The target is an ArnR1-like winged helix-turn-helix domain-containing protein from Archaea.

Target sequence: MHYKREGLDIIMMLLSSMKERRTITQIMHAARLDTRTSSKYVQILLKRGLIERIDDGGGRVCYNITEKGSRFLLLCEELKNILKDNASEEISLIYI

Starting nanobody, numbered sequentially along the chain: QVQLQESGGGLVQAGGSLRLSCAASGSVSRIMEAGWYRQAPGKQRELVAHSLSPDSLNYADSVKGRFTISRDNAKNTVYLQMNSLKPEDTAVYYCNAVVILRSPSAYAYWGQGTQVTVSS

Computed backbone of the complex, before any changes:
């Protein structure tokens, strides 16, 4: 089902981009999303504690990935690697 | 530039109700988050109610079941319906919102506050 996995891909891209402090405008550009959709994803990520809001002292709002968000992203990346045909298995055999 | 303006405060007897409004004016595209805070004399400002989105609401334990935060996005206005008021609810109530401007940047703003006084 591509629809559900497309949403996860967007979340992974957003979290990866927010490894550095990002404004809503930077998030919109990174994900190629409009303001409404970007706001919706940001609210989801805030609710789940995967990102946090940062006030830069002048009132401007930025967002940054949390420790929980970083772990979530890492686990998602590992799951995608497991789904690859050859590369993930070859890497596993090297370590065993 | 954005201004948040609270209204609806005043004097009310215990057990009564008030509805606070917080109107955002200026270059507002949308309200992302909004909240109501209160500060009684000699106390720290405390969160009363917070709306992360229209569907994600959080309340202080002391007001849960009595207060309801809501918003009207068409009017860029946030509300606090306060029922079953108690003298302990006496405070200055402040609106806080994260707003996306029309030149799409996000900023946090505070209102100047509105006094709520609950008499016994």
């Amino acid at each position: 089902m591509h629809y559900k996995r497309e949403g996860l891909d967007i979340i992974m891209m957003l979290l990866s981009s927010m490894k550095e402090r990002r404004t809503i405008t930077q998030i919109m550009h990174a994900a190629r999303l409009d303001t409404r959709t970007s706001s919706k994803y940001v609210q989801i990520l805030l609710k789940r504690g995967l990102i946090e809001r940062i006030d830069d002292g002048g009132g401007r709002v930025c967002y940054n990935i949390t420790e929980k968000g970083s772990r979530f992203l890492l686990l998602c990346e590992e799951l995608k690697n497991i789904l690859k045909d050859n590369a993930s298995e070859e890497i596993s055999l090297i370590y065993i | 530039q954005v201004q948040l303006q609270e209204s609806g405060g005043g004097l009310v007897q215990a057990g009564g109700s008030l509805r606070l409004s917080c109107a955002a004016s200026g270059s507002v595209s949308r309200i992302m988050e909004a909240g109501w805070y209160r500060q009684a004399p000699g106390k720290q400002r405390e969160l009363v109610a917070h709306s992360l989105s229209p569907d994600s609401l959080n309340y202080a334990d002391s007001v849960k079941g009595r207060f309801t935060i809501s918003r009207d996005n068409a009017k860029n206005t946030v509300y606090l319906q306060m029922n079953s008021l108690k003298p302990e609810d006496t405070a200055v109530y402040y609106c806080n919102a994260v707003v996306i401007l029309r030149s799409p940047s996000a900023y946090a703003y505070w209102g100047q506050g509105t006094q709520v006084t609950v008499s016994s």

All structures and binding effects described here are computed predictions, not measurements.

The first mutant carries p.Val98Asp in the binder's CDR3, where the valine packs against Arg53 and Val61 on the target's strands. Predicted affinity stands below that of the starting design, which remains the current lead. The nanobody docks differently, with Asp98 contacting target Ile24, hydrogen bonding to Thr25 and forming a salt bridge with Arg60. These contacts apparently do not make up for leaving the original pose.

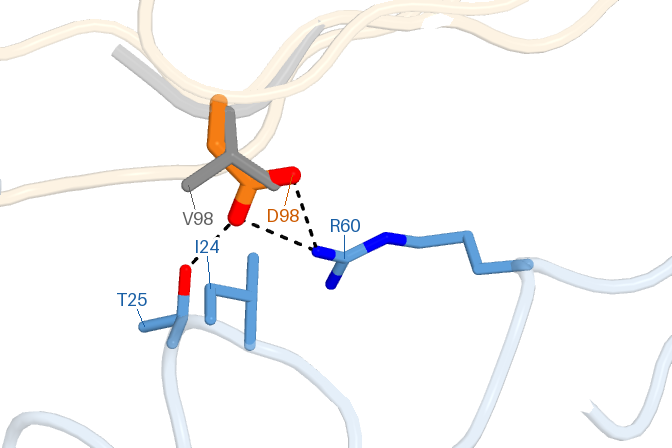
The p.Val98Asp swap near target Ile24, Thr25 and Arg60, with the old binder laid onto the new pose, the old side chain gray, the new one orange and target residues blue. Throughout, dashed lines are the polar contacts of just the one model drawn; a bond that most other predictions lack is treated as absent in the text.

In p.Val98Asp/p.Ala108Asn, the same swap is paired with one at CDR3 Ala108, which makes a backbone-to-backbone hydrogen bond with target Gly59. This set is predicted to underperform the current lead. The pose again shifts: Asp98 meets target Ile24 and Arg60, while Asn108 rests against Arg60 without the bond to Gly59. The asparagine does not rescue the aspartate.

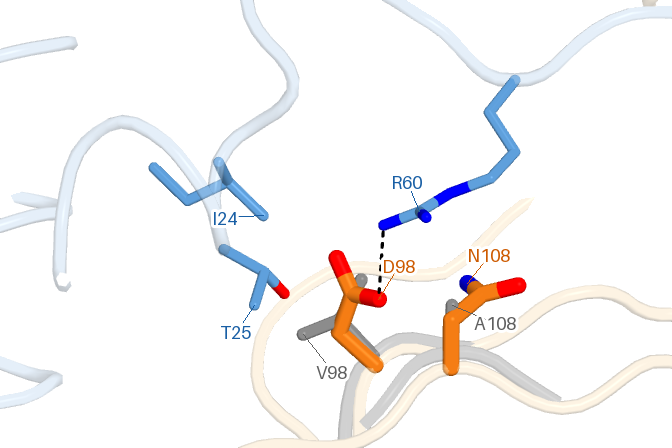
The p.Val98Asp/p.Ala108Asn swaps near target Ile24, Thr25 and Arg60, with the old binder laid onto the new pose.

The swap p.Ser105Glu replaces a CDR3 serine that only grazes target Ile24 and Thr25. Modelling suggests that it enhances recognition of the target, and it becomes the current lead. Glu105 lies against target Thr23 and hydrogen bonds to both Thr23 and Thr25, although binder Pro104 loses its backbone bond to Thr25. The longer side chain probably reaches polar partners that serine cannot.

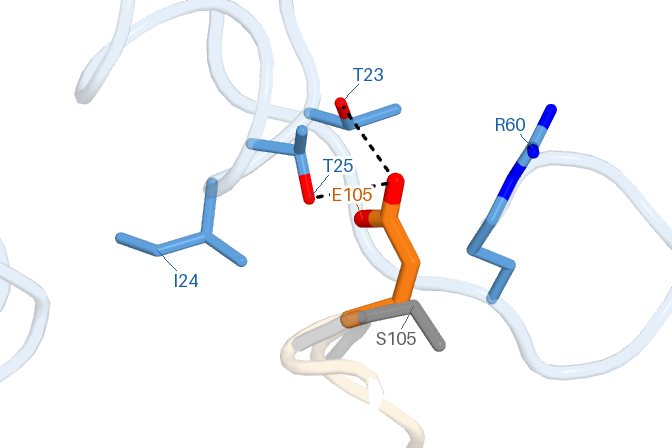
The p.Ser105Glu swap near target Thr23, Ile24, Thr25 and Arg60.

The mutant p.Ile100Val/p.Glu105Arg shortens a CDR3 isoleucine that packs on target Thr35 and reverses the charge of the new glutamate. With these swaps, affinity is expected to fall sharply. No reliable binding pose emerges. Lost packing, or a positive charge near target Arg60, could be responsible, but the two cannot be separated.

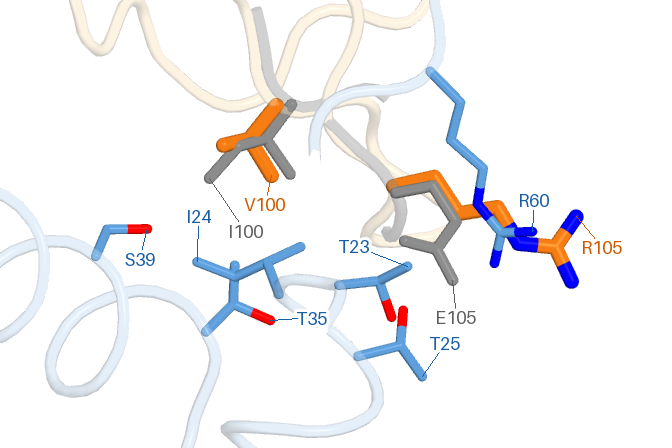
The p.Ile100Val/p.Glu105Arg swaps near target Thr23, Thr25, Thr35 and Arg60.

In p.Arg30Leu/p.Val98Asp, the binder gives up CDR1 Arg30, which presses against the like-charged target Arg36, and Val98, which lies on target Arg53 and Val61. The predicted effect on binding is positive, and both swaps enter the current lead. Leu30 packs on the target helix at Thr35 and Ser39. Asp98 now keeps the valine's contacts and adds a salt bridge to Arg53. Binder Ile100 gains contact with target Ile24, while binder Met32 loses a backbone bond to target Gln43. Relief of repulsion plausibly helps, and the aspartate's value seems to depend on its background, which now includes Leu30 and Glu105.

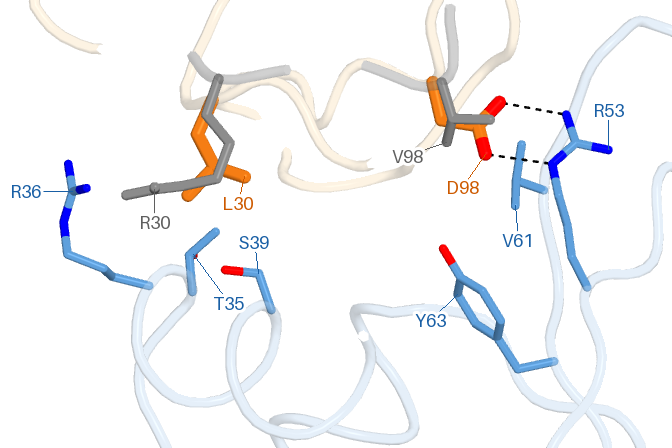
The p.Arg30Leu/p.Val98Asp swaps near target Thr35, Arg36, Ser39, Arg53 and Val61.

The mutant p.Asp55Asn/p.Asp98Glu/p.Ile100Val/p.Pro104Glu alters CDR2 Asp55, which brushes target Lys47, and three CDR3 residues. Of these, Asp98 pairs with target Arg53, Ile100 covers Ile24 and Thr35, and Pro104 rests on Met28. Computed affinity stands far below that of the current lead. The model cannot place the binder with confidence. Lengthening the acid, trimming the isoleucine and freeing the proline's backbone could each unsettle CDR3.

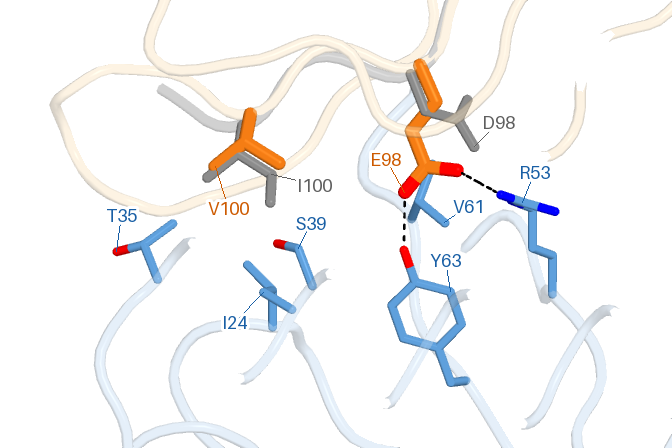
The p.Asp98Glu/p.Ile100Val swaps near target Ile24, Thr35, Arg53 and Val61.

The set p.Leu52Arg/p.Ser53Asp/p.Asp55Asn/p.Tyr107Asn mostly changes CDR2. There Leu52 packs on target Leu46 and Lys47 and makes a backbone bond to Gln43, Ser53 touches target Gln43, and Asp55 skims Lys47. CDR3 Tyr107 covers target Gly59 and Arg60. The set is predicted to underperform the current lead by a wide margin. No dependable pose is found. An arginine beside target Lys47 and the loss of the aromatic ring are both plausible liabilities.

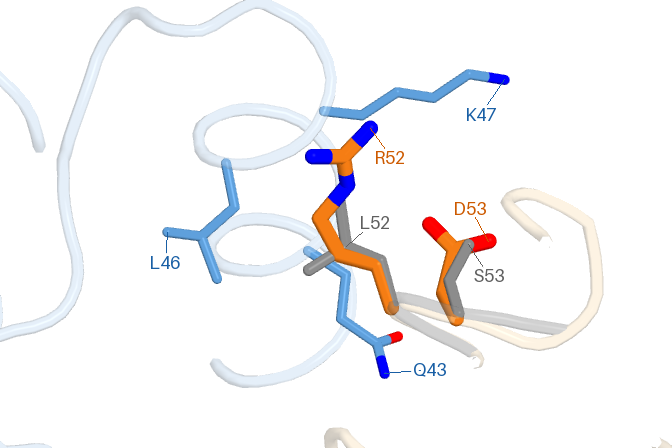
The p.Leu52Arg/p.Ser53Asp swaps near target Gln43, Leu46 and Lys47, with the mutant laid onto the earlier design's pose.

In p.Leu30Ala/p.Ser53Gly/p.Asp98Ser/p.Tyr107Phe, each binder side chain gets smaller. Leu30 contacts target Thr35 and Ser39, Ser53 contacts Gln43, Asp98 pairs with Arg53, and Tyr107 lies on Gly59 and Arg60. The model suggests that this greatly hinders recognition. Ala30 and Gly53 make no lasting contact and Ser98 loses the salt bridge, though Phe107 keeps the tyrosine's packing. Backbone bonds form from binder Met32, Asp55 and Pro104 to target Gln43, Lys47 and Thr25, respectively, but apparently cannot replace the lost side-chain contacts.

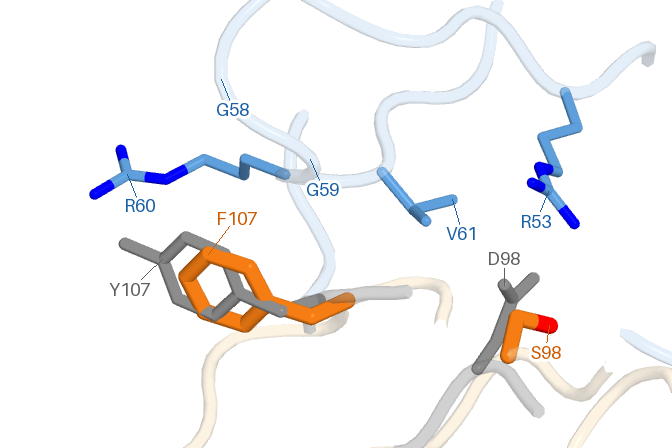
The p.Asp98Ser/p.Tyr107Phe swaps near target Arg53, Gly59, Arg60 and Val61.

The mutant p.Ala106Glu/p.Ala108Ser replaces two CDR3 alanines whose backbones bond to those of target Val61 and Gly59, respectively. With this pair, affinity is expected to decrease. Both bonds survive, and Glu106 packs on target Val61 and Tyr63 and hydrogen bonds to Tyr63. Binder Met32 and Pro104 regain their backbone bonds, while Leu30 slips off target Ser39. These mostly favorable changes do not explain the result.

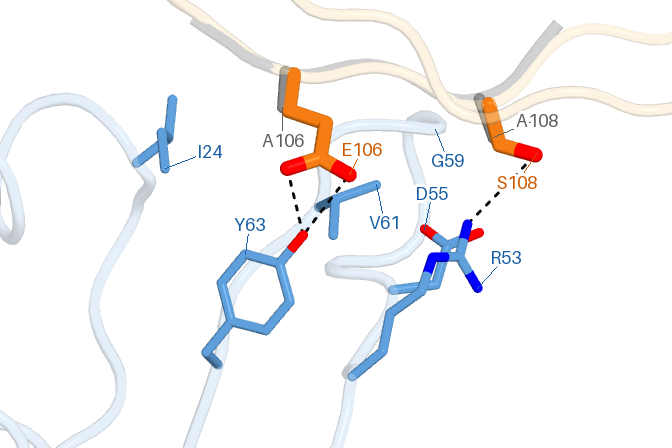
The p.Ala106Glu/p.Ala108Ser swaps near target Ile24, Gly59, Val61 and Tyr63.

In CDR1, p.Leu30Ala/p.Ile31Met replaces the leucine lying on target Thr35 and Ser39 and an isoleucine that scarcely reaches target Gln43. The predicted effect on binding is strongly negative. The complex has no trustworthy pose. Alanine may be too small to support this loop against the target helix, although the methionine could also contribute.

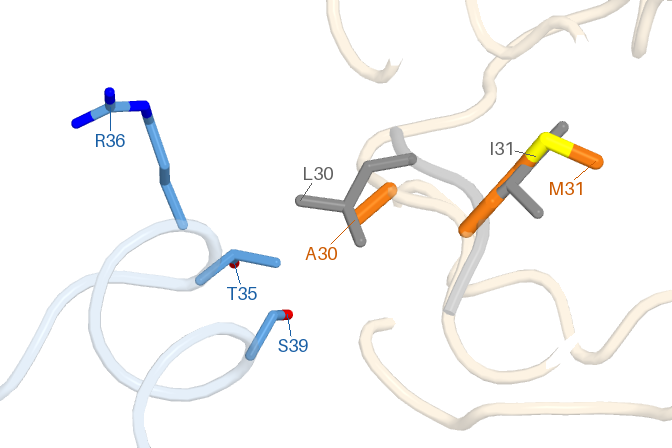
The p.Leu30Ala/p.Ile31Met swaps near target Thr35, Arg36 and Ser39.

Next, p.Ala106Glu appears alone, replacing the binder alanine whose backbone pairs with target Val61. Predicted affinity stands far below that of the current lead. The binder finds no convincing placement. The glutamate is unfavorable by itself in this background, for reasons the contacts do not reveal.

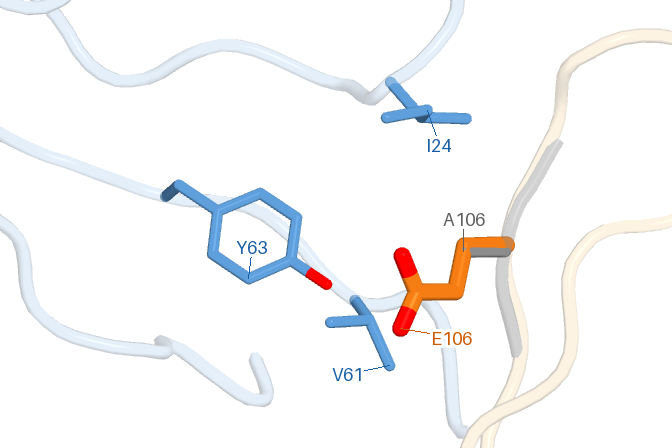
The p.Ala106Glu swap near target Ile24, Val61 and Tyr63, with the mutant laid onto the earlier design's pose.

The mutant p.Pro54Val/p.Asp55Tyr/p.Ile100Leu/p.Tyr107Phe changes CDR2 Pro54, which has no stable contact, and Asp55, at the edge of target Lys47. In CDR3 it changes Ile100, on target Ile24 and Thr35, and Tyr107, on Gly59 and Arg60. The set is predicted to underperform the current lead. Val54 and Tyr55 do not engage the target, Leu100 and Phe107 keep their predecessors' partners, and binder Pro104 recovers its bond to target Thr25. With so little lost, the cause is unclear.

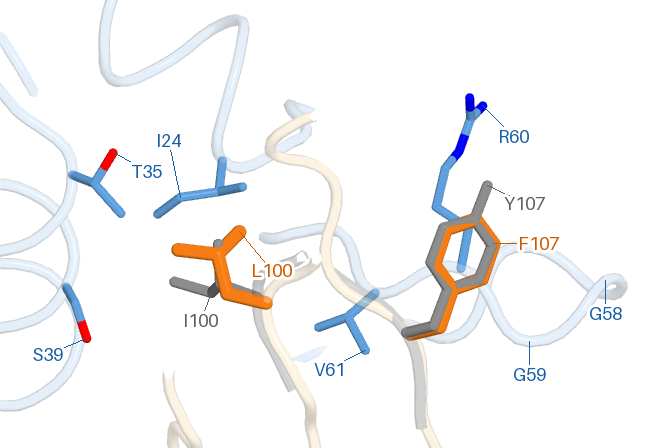
The p.Ile100Leu/p.Tyr107Phe swaps near target Ile24, Thr35, Gly59 and Arg60.

The set p.Glu33Met/p.Ser56Thr/p.Leu101Asp/p.Ala106Glu spans all three CDRs. Binder Glu33 by now only grazes target Leu46 and Arg53, Ser56 rests on Lys47, Leu101 has no regular partner, and Ala106 bonds to the Val61 backbone. Modelling suggests that the set enhances recognition, and all four swaps enter the current lead.

Met33 packs on target Leu46 and Arg53, Thr56 stays on Lys47, and Asp101 makes no steady contact. Glu106 keeps the backbone bond, packs on target Ile24, Val61 and Tyr63, and hydrogen bonds to Tyr63. Binder Met32 gains packing on target Gln43 and Pro104 regains its bond to Thr25, while Leu30 loosens from Ser39 and Glu105 loses its bond to Thr25. Methionine plausibly suits the leucine and the arginine's hydrocarbon stem. Since Glu106 is unfavorable alone, the gain seems to depend on its companions, though none can be singled out.

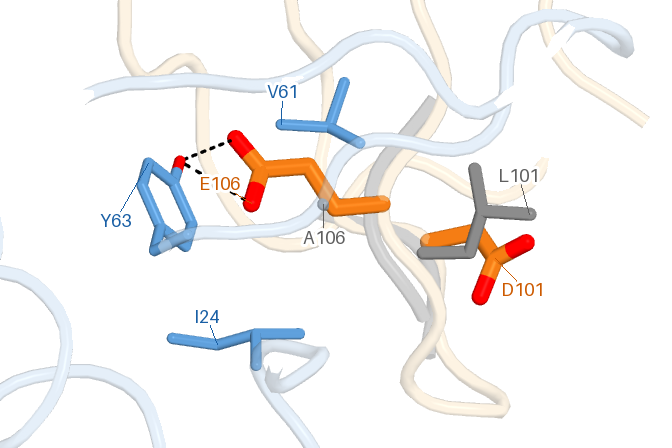
The p.Leu101Asp/p.Ala106Glu swaps, with target Ile24, Val61 and Tyr63.

In p.Ser29Thr/p.Leu30Tyr/p.Leu52Arg/p.Tyr107Glu, binder Ser29 and Leu30 start with only light contacts, to target Thr35 and to Arg36 and Ser39, respectively. Leu52 packs on target Leu46 and Lys47, and Tyr107 on Gly59 and Arg60. With these swaps, affinity is expected to drop steeply. No credible pose results. As before, arginine at 52 accompanies loss of the ring at 107, so either or both may be at fault.

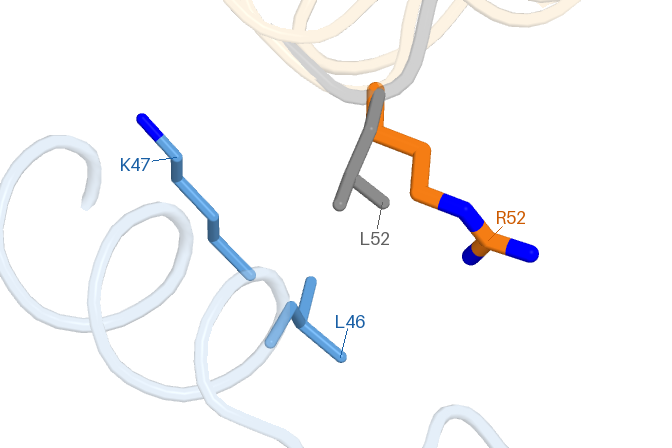
The p.Leu52Arg swap near target Leu46 and Lys47, with the mutant laid onto the earlier design's pose.

The mutant p.Met33Phe/p.Ser53Lys replaces the binder methionine on target Leu46 and Arg53 and the serine on target Gln43. Its predicted effect on binding is negative. Lys53 still touches Gln43, but Phe33 holds no consistent contact. A rigid ring may fit less well than flexible methionine, and the lysine adds positive charge near an already basic surface.

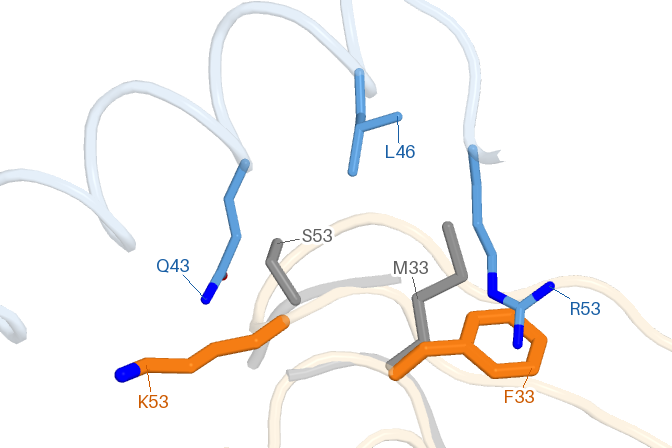
The p.Met33Phe/p.Ser53Lys swaps near target Gln43, Leu46 and Arg53.

In p.Leu30Glu/p.Ile100Val, the binder changes a leucine that skims target Arg36 and Ser39 and an isoleucine packed on Ile24 and Thr35. Computed affinity stands far below that of the current lead. Glu30 touches target Ser39 but forms no salt bridge with Arg36. Val100 only brushes its target neighbors, and binder Met32 loses its packing on target Gln43. Every mutant with Val100 fares badly, suggesting that valine is too short, although it never appears alone.

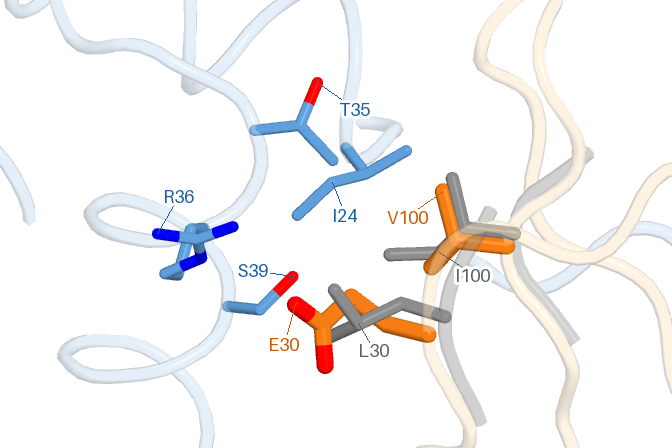
The p.Leu30Glu/p.Ile100Val swaps near target Ile24, Thr35, Arg36 and Ser39.

The swap p.Glu105Gln removes the charge from a binder glutamate that now forms a salt bridge with target Arg60. It is predicted to roughly match the current lead, which keeps Glu105. Gln105 makes only glancing contact with target Ile24, Thr25 and Arg60. The salt bridge therefore seems to add little, perhaps because water competes for both charges.

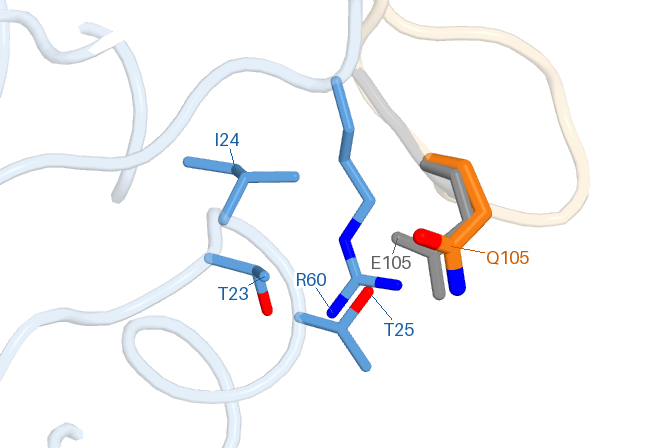
The p.Glu105Gln swap near target Thr23, Ile24, Thr25 and Arg60.

The mutant p.Leu30Asp/p.Ile100Leu/p.Pro104Asn/p.Glu106Trp changes the binder's lightly engaged Leu30 and three CDR3 residues. Ile100 lies on target Ile24 and Thr35, Pro104 on Met28 with a bond to Thr25, and Glu106 against Ile24, Val61 and Tyr63. The model suggests that this severely hinders recognition. No pose is well defined. Tryptophan may crowd its site and losing proline may loosen the loop, but neither effect is isolated.

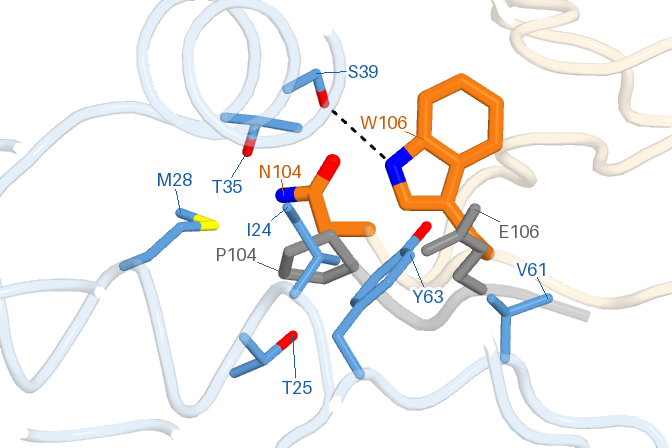
The p.Pro104Asn/p.Glu106Trp swaps near target Ile24, Thr25, Met28, Val61 and Tyr63.

The best design overall carries p.Arg30Leu/p.Glu33Met/p.Ser56Thr/p.Val98Asp/p.Leu101Asp/p.Ser105Glu/p.Ala106Glu. It is predicted to bind far better than the starting nanobody, through a confidently modelled interface.

Its sequence: QVQLQESGGGLVQAGGSLRLSCAASGSVSLIMMAGWYRQAPGKQRELVAHSLSPDTLNYADSVKGRFTISRDNAKNTVYLQMNSLKPEDTAVYYCNADVIDRSPEEYAYWGQGTQVTVSS

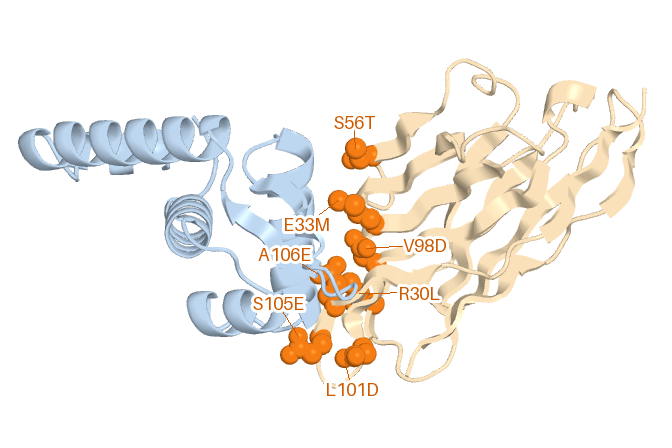
The whole final complex, with the target pale blue, the binder pale orange and side chains that differ from the start as orange spheres.

For this target, the predictions favor nonpolar packing on the helices and well-placed acids on the strands. Along the target helix from Ser39 to Lys47, they favor binder methionines at 32 and 33, leucine at 52, and small polar residues at 53 and 56. In CDR3, they favor isoleucine at 100 against target Ile24 and Thr35, proline at 104 on Met28, and tyrosine at 107 over Gly59 and Arg60. The binder backbone at 106 and 108 pairs with target Val61 and Gly59. Binder Asp98 suits target Arg53 and Glu106 suits Tyr63, but each appears in an improved design only alongside other swaps. Binder position 105 accepts glutamate or glutamine, and leucine is preferred at 30 despite its slight final contact.

The predictions disfavor positive charge facing target Arg36, Lys47 or Arg60, valine at binder position 100, small or acidic residues at 30, and bulky rings at 33 or 106. These cautions come from combined swaps, so they mark likely risks and leave individual causes uncertain.